Client: The target is the Na-translocating system protein MpsC family protein from Janibacter.

Target sequence: MTTKGAGRPRVAPSPPSPRTIGEWKQEILRVYNAVNQEITGAGVSRQRVQISDDHIVVVAEHHRVPTLATIARFDAVLGRWADAAVLDAAKARLAEVLTDLGVDVVSVLKDYDPVAELTATVVVLRTPLVCSDDTTG

Starting minibinder: SSSEEEKIRKIKVLLMRIELHSELIEQLLKYAKERKNPENKKQYLSFAKDFVKQMEKDLKKIKKILS

Folding the sequences together gives this model.
């Protein structure tokens, strides 16, 4: 007797569930690196992400773009202007990408310390990230 | 269609980079014009040339996406 045709129930993948805190961190790191790579041509390293109800903090090492470093050694005032222009572009792009991920962004605050080659970013949230129940694990 | 949306986003990022580099070039050319020392003028122009090379790379990427 043919029992063929009893296809497995095609249970569609479960409706998308909210991300876990770990999945959020991975996605935030992914887009953070991509934005810095797009804007400056160089990614970041040793990133640390902390997520709270009303903000996200990213601290990372970011080698200064060689052309900007050379400009700053030659003309410090122009170097500071150029750094600010780059930061403004990075902040705008990061806000756009995070909004596309469903993050309710109020503001992106970002600074760069060229001596330490450290960047710090605070994303201020209007509403907390929606996380799944296993975020404590 | 969603492939088309991704292409549009990539081009928008590249245009943003081109705008940024254009602003940097404009300032470098302004400084080159205002300086009297020929070596300083050459240095500002050299910086501007570096950003032009970056714009060329970005334009090539846009052409590839549109091809």
């Amino acid at each position: 007797m043919t029992t063929k045709g009893a296809g497995r129930p095609r249970v569609a993948p479960s409706p998308p569930s909210p991300r876990t805190i770990g999945e959020w961190k991975q996605e935030i790191l992914r887009v953070y690196n991509a934005v810095n790579q797009e804007i400056t041509g160089a990614g970041v390293s040793r990133q640390r992400v902390q997520i709270s109800d009303d903000h996200i903090v990213v601290v990372a090492e970011h080698h200064r773009v060689p052309t900007l470093a050379t400009i700053a050694r030659f003309d410090a005032v122009l170097g500071r202007w150029a750094d600010a222009a780059v930061l403004d572009a990075a902040k705008a792009r990061l806000a756009e990408v995070l909004t596309d991920l469903g993050v309710d962004v109020v503001s992106v605050l970002k600074d760069y310390d060229p001596v330490a080659e450290l960047t710090a970013t605070v994303v201020v949230l209007r509403t907390p990230l929606v996380c799944s129940d296993d975020t404590t694990g | 269609s969603s492939s088309e949306e991704e292409k549009i986003r990539k081009i928008k990022v590249l245009l943003m980079r081109i705008e940024l580099h254009s602003e940097l070039i404009e300032q470098l050319l302004k400084y080159a014009k205002e300086r009297k020392n020929p070596e300083n003028k050459k240095q500002y122009l050299s910086f501007a040339k570096d950003f032009v090379k970056q714009m060329e790379k970005d334009l090539k990427k846009i052409k590839k996406i549109l091809s």

Consultant: Every structure and binding effect here is computed, not measured.

Client: For the Y31A, N40D variant, which way does predicted binding change?

Consultant: Upward: it improves, and this becomes the parent. In the binder's first helix, Tyr31 lies against target Leu78, which Ala31 only grazes. In the second, Asp40 meets target Phe74 as Asn40 does. The contacts don't explain the gain, but the tyrosine ring seems dispensable.

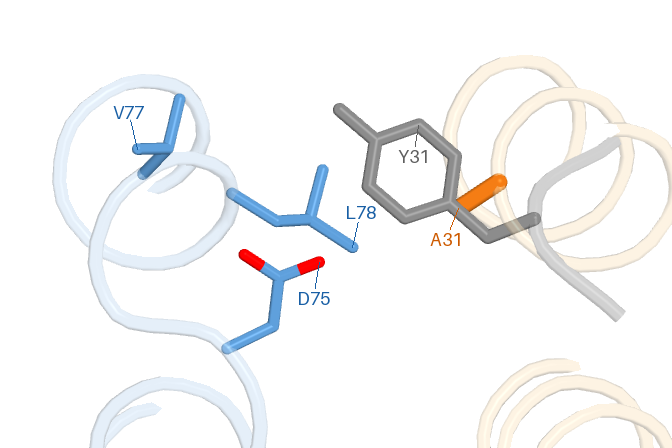
Y31A near target Asp75 and Leu78, with the old side chain gray, the new one orange and target residues blue. Throughout, dashed lines are the polar contacts of just the one model drawn; some don't hold up in repeat predictions, and the text doesn't count them.

Client: After E23K and L28I, does predicted binding go down?

Consultant: No, it rises sharply, and both mutations carry forward. In the first helix, Lys23 gives up Glu23's faint contact with target Trp81, while Ile28 stays against target Leu78. Isoleucine's branching may fit better, or the charge reversal may help; their effects can't be separated.

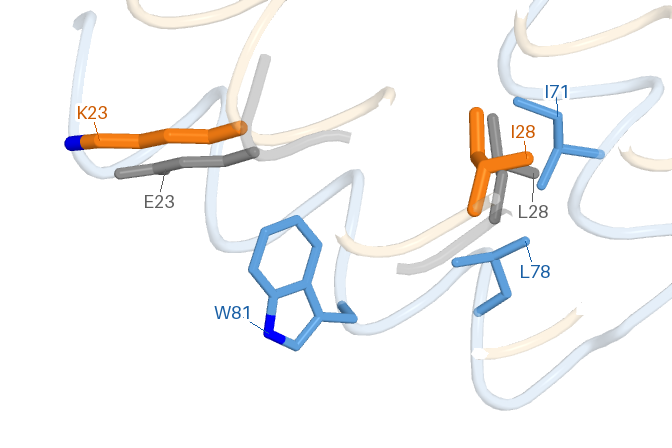
L28I and E23K with target Ile71, Leu78 and Trp81.

Client: Would Q27L, I28M and F51I make the modelled binding worse or better?

Consultant: Much worse. Binder Leu27 keeps target Trp81 but loses Leu78, while Met28 adds target Ile71. In the second helix, Ile51 loses Phe51's hold on target Thr67 and Ile71, perhaps through shorter reach. Binder Lys12's salt bridge to target Glu96 also goes.

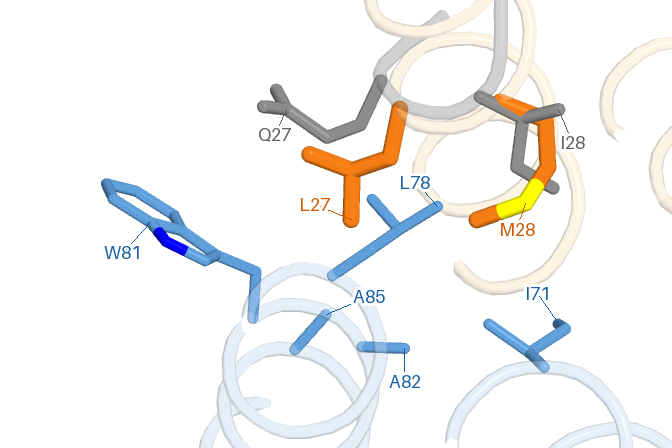
Q27L and I28M with target Ile71, Leu78 and Trp81.

Client: Which direction does predicted binding move with M16F and F47W?

Consultant: Steeply downward. Binder Met16 nestles against target Ile39 and Arg93, whereas Phe16 retains only Arg93. Binder Trp47 meets target Thr70, Ile71 and Phe74, just as Phe47 does. A rigid ring may fit worse than flexible methionine, or tryptophan may be too bulky.

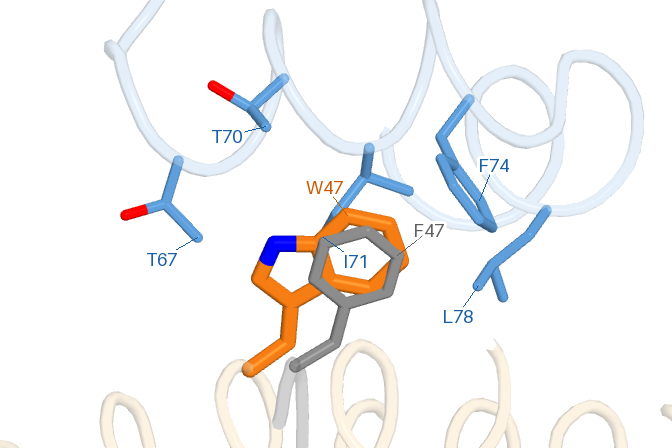
F47W with target Thr70, Ile71 and Phe74.

Client: For the R17L, L24F variant, how does predicted binding change?

Consultant: Hardly at all, so the parent stays. Binder Leu17 trades arginine's hydrogen bond to the target Glu38 backbone for packing on Ile39. Binder Phe24 spreads from target Ala82 onto Trp81 and Val86, but binder Leu20 loses Val86, and the Lys12 salt bridge disappears. Gains and losses may cancel.

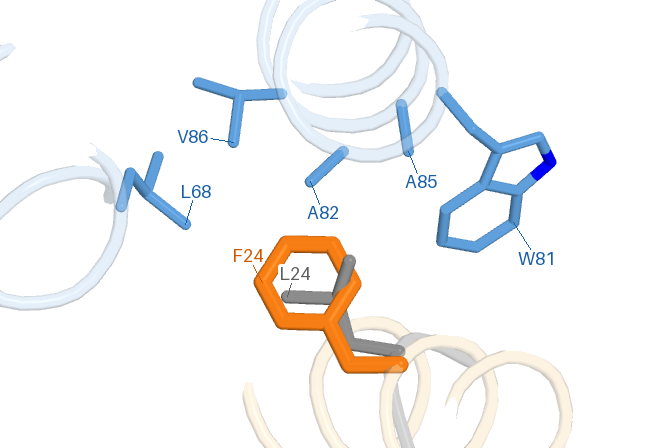
L24F with target Trp81, Ala82 and Val86.

Client: After Q43V and K49N, does predicted binding fall?

Consultant: No, it stays about level. In the second helix, Val43 rests on target Phe74 as Gln43 does, so the amide seems unnecessary. Neither residue at binder position 49 makes lasting target contact.

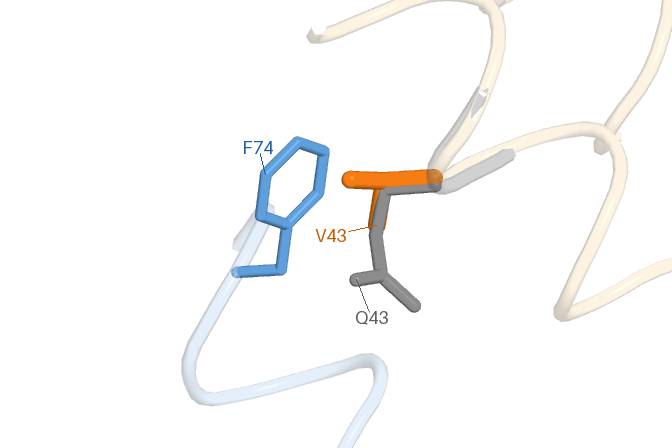
Q43V beside target Phe74.

Client: Would R17Q and Q43L make predicted binding worse or better?

Consultant: Far worse. Binder Gln17 keeps the hydrogen bond to the target Glu38 backbone but no longer packs against that residue. Binder Leu43 touches target Phe74, while binder Phe47 loses it. Leucine may crowd its neighbour where the smaller valine doesn't, though either mutation could be responsible.

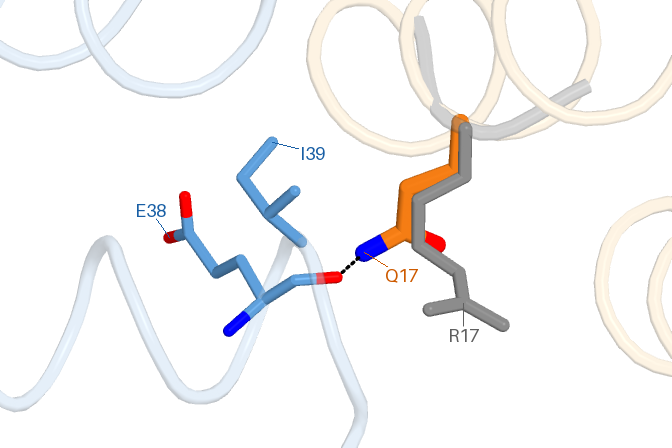
R17Q with target Glu38 and Ile39.

Client: Where does predicted binding move with L24T and F47I?

Consultant: Sharply downward, with no reliable bound arrangement to inspect. In the parent, Leu24 covers target Ala82, and Phe47 spans target Thr70, Ile71 and Phe74. Smaller, beta-branched replacements plausibly leave those surfaces poorly covered.

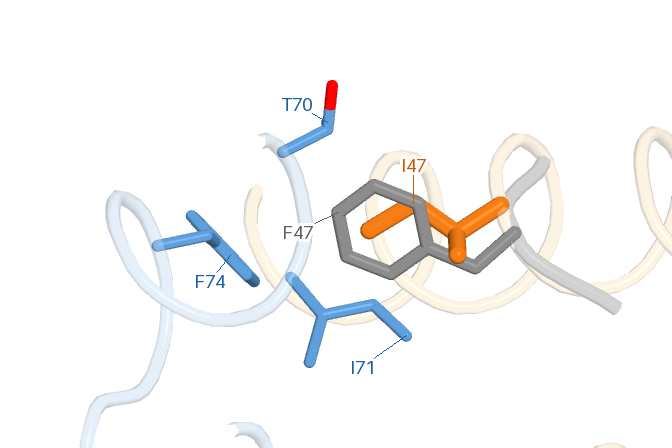
F47I with target Thr70, Ile71 and Phe74.

Client: For the K12L, M16Y, I28M variant, which way does predicted binding go?

Consultant: Downward by a lot, and the binder's placement is uncertain. Leucine cannot form binder Lys12's salt bridge with target Glu96, but that bridge also vanishes in the neutral R17L, L24F variant. That casts more suspicion on a ring at 16 or methionine at 28, each seen in an earlier large decline.

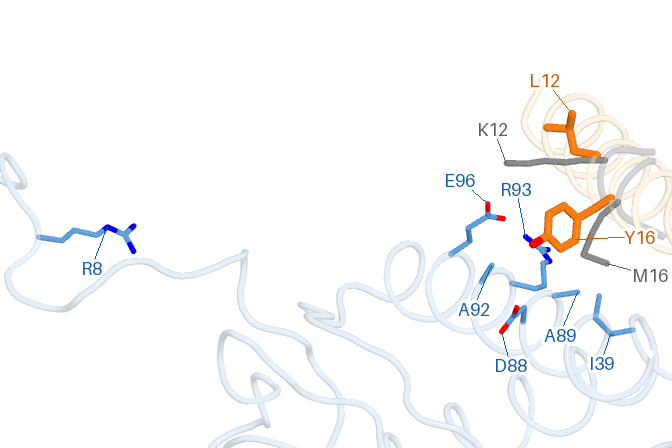
M16Y and K12L with target Ile39, Arg93 and Glu96.

Client: After R35K, D40E and F47M, does predicted binding drop?

Consultant: Yes, greatly. In the binder's loop, Lys35 loses Arg35's salt bridge to target Asp75. Binder Glu40 only brushes target Phe74, Met47 lets go of target Thr70, and binder Ile28 leaves target Leu78. This widespread loosening probably explains the decline.

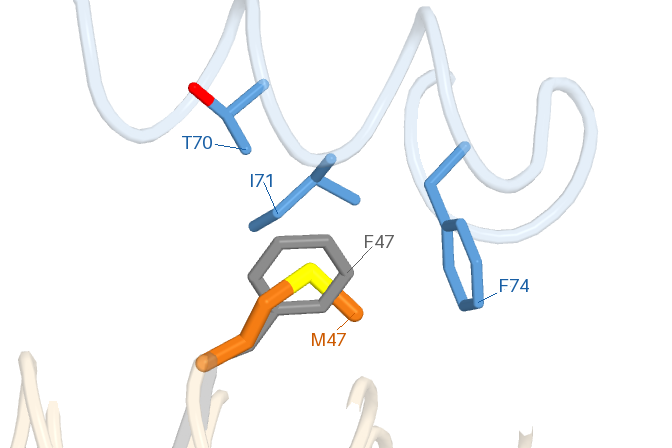
F47M with target Thr70, Ile71 and Phe74.

Client: Would Q27K, A31V and K36N make modelled binding worse or better?

Consultant: Better, and this becomes the parent. Binder Lys27 leans on target Trp81 but leaves Leu78, which Val31 now touches lightly along with target Asp75. Asn36, in the binder's loop, has no stable contact. Binder Arg17 adds a hydrogen bond to the target Ile39 backbone. Lysine's long stem may suit the tryptophan ring, but no mutation earns the credit alone.

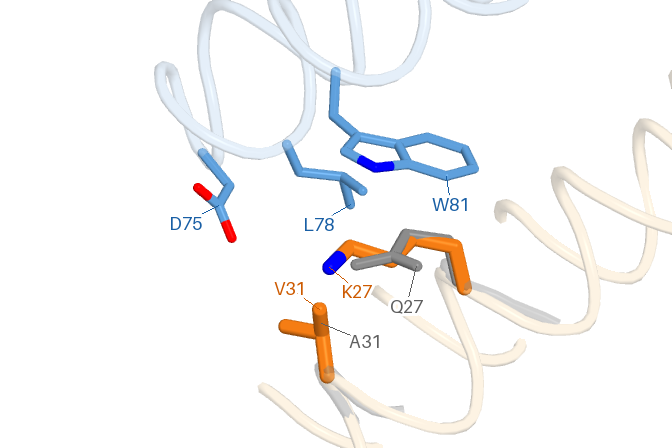
Q27K and A31V with target Asp75, Leu78 and Trp81.

Client: Which direction does predicted binding move with I28V, Q43L and F47W?

Consultant: Downward. The shorter binder Val28 scarcely reaches target Leu78, while Leu43 and Trp47 keep their predecessors' partners. Binder Met16 shifts from target Ile39 to Ala92, and binder Val13 and Lys27 gain target Arg93 and Leu78 respectively. Those additions evidently don't compensate for a possibly poorer fit.

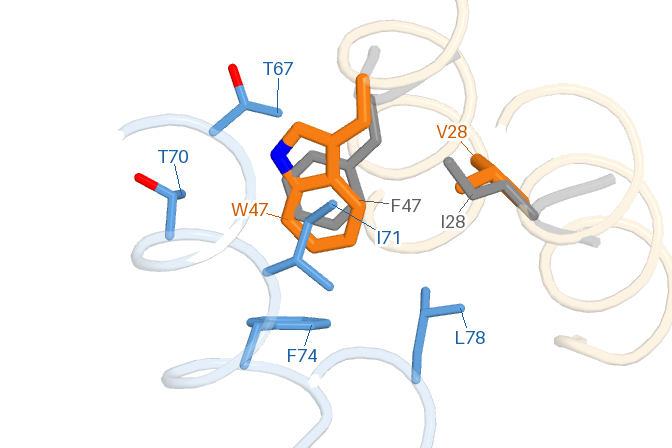
F47W and I28V with target Ile71, Phe74 and Leu78.

Client: For the R35H, D50E variant, how does predicted binding change?

Consultant: Essentially no change. Binder His35 loses the salt bridge to target Asp75, and Glu50, in the second helix, just skims target Thr67. The bridge seems expendable, suggesting that the R35K, D40E, F47M decline owes more to lost packing.

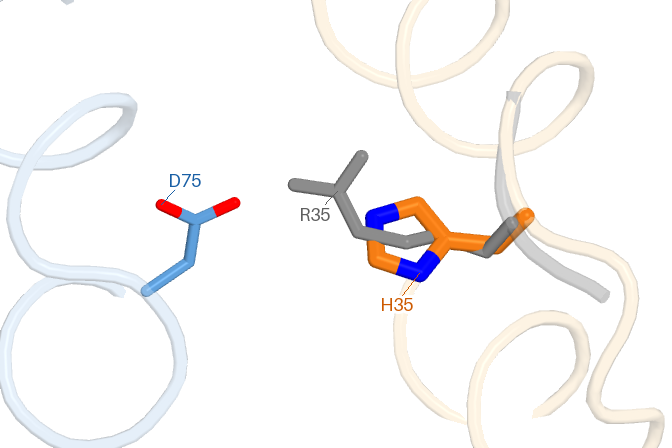
R35H near target Asp75.

Client: After S2L, N37S and K49N, does predicted binding go down?

Consultant: No, it holds about steady. These binder positions, in the amino-terminal tail, loop and second helix, make no persistent target contact before or after.

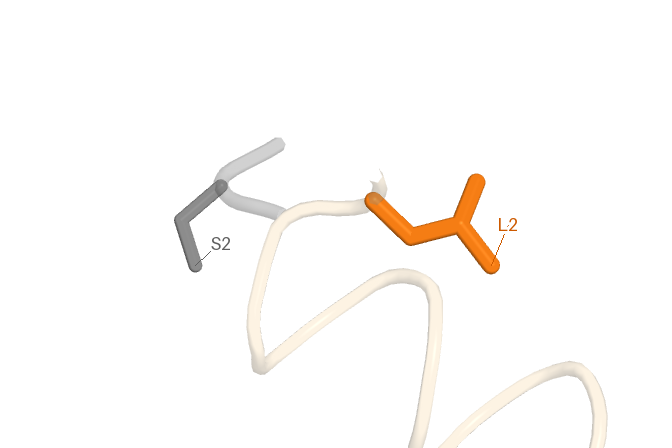
S2L, with the old binder overlaid on the new pose and no target residue close enough to draw.

Client: Would E39K and K49N make predicted binding worse or better?

Consultant: Neither. Both sit in the binder's second helix without engaging the target, which probably explains why even a charge reversal matters little.

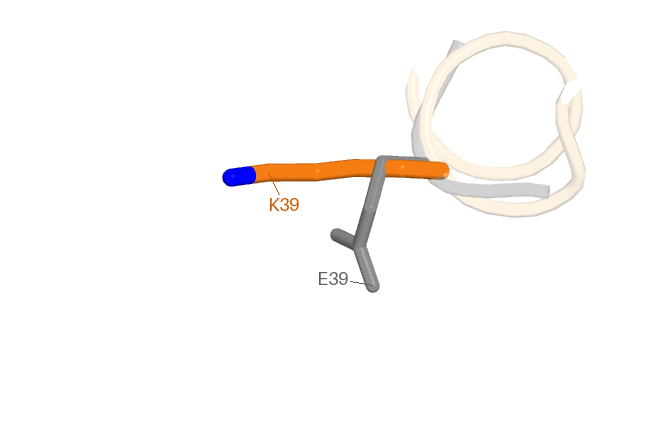
E39K, with no target residue close enough to draw.

Client: Where does predicted binding move with R9K, R17M and Y44W?

Consultant: Far downward, leaving no trustworthy pose. In the parent, Arg9 grazes target Arg93, and Arg17 hydrogen-bonds to the backbone of target Glu38 and Ile39, which methionine's side chain cannot do. Binder Tyr44 packs against target Phe74 and Leu78 and hydrogen-bonds to Asp75. Since leucine at 17 is tolerated alongside L24F, the bulkier Trp44, lacking tyrosine's hydroxyl, is a reasonable suspect.

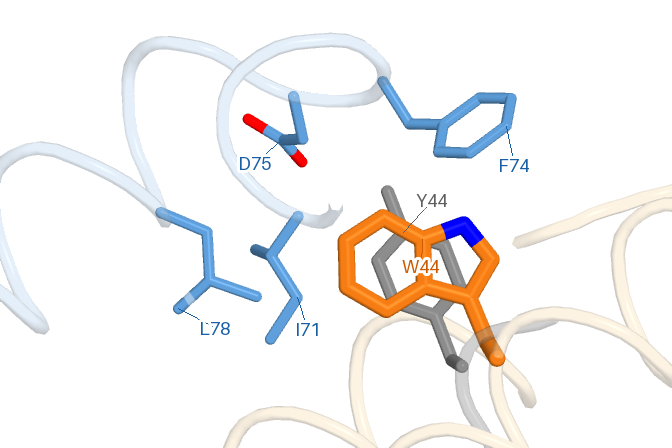
Y44W with target Phe74, Asp75 and Leu78.

Client: For the E4I, L59I variant, which way does predicted binding change?

Consultant: It stays about flat. Both positions, one in each binder helix, remain off the interface.

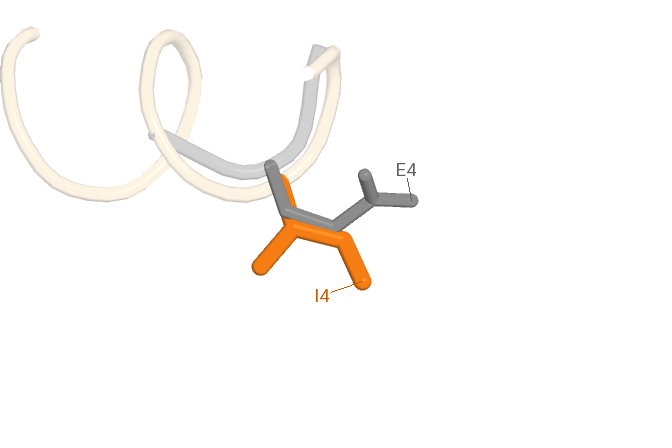
E4I, with no target residue close enough to draw.

Client: Which design comes out best?

Consultant: The one carrying E23K, Q27K, L28I, Y31V, K36N and N40D. It has a confidently modelled interface and is predicted to bind far better than the starting design.

Final sequence: SSSEEEKIRKIKVLLMRIELHSKLIEKILKVAKERNNPEDKKQYLSFAKDFVKQMEKDLKKIKKILS

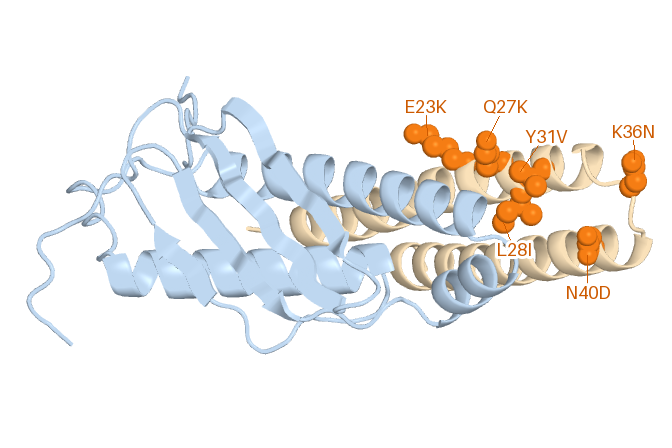
The final complex, with the target pale blue, the binder pale orange and side chains that differ from the start as orange spheres.

Client: What does this target want from a binder?

Consultant: The predictions favor close packing on its largely hydrophobic helical surface, though combined mutations leave each preference an inference. The binder's first helix supplies flexible Met16 for target Ile39 and Arg93, Leu20 for Ala85, Val86 and Ala89, a sizeable hydrophobe at 24 for Trp81 and Ala82, Lys27 for Trp81, and Ile28 for Leu78, with a small residue at 31. The second supplies aromatic rings: Tyr44 for target Phe74, Asp75 and Leu78, Phe47 for Thr70, Ile71 and Phe74, and Phe51 for Thr67 and Ile71. Binder Asp40 and Gln43 also meet Phe74.

Binder Arg17's hydrogen bonds to the target backbone look useful, while the Lys12 and Arg35 salt bridges seem less important. On the binder, the predictions argue against rings at 16, threonine at 24, methionine or valine at 28, leucine at 43, and replacing Tyr44, Phe47 or Phe51.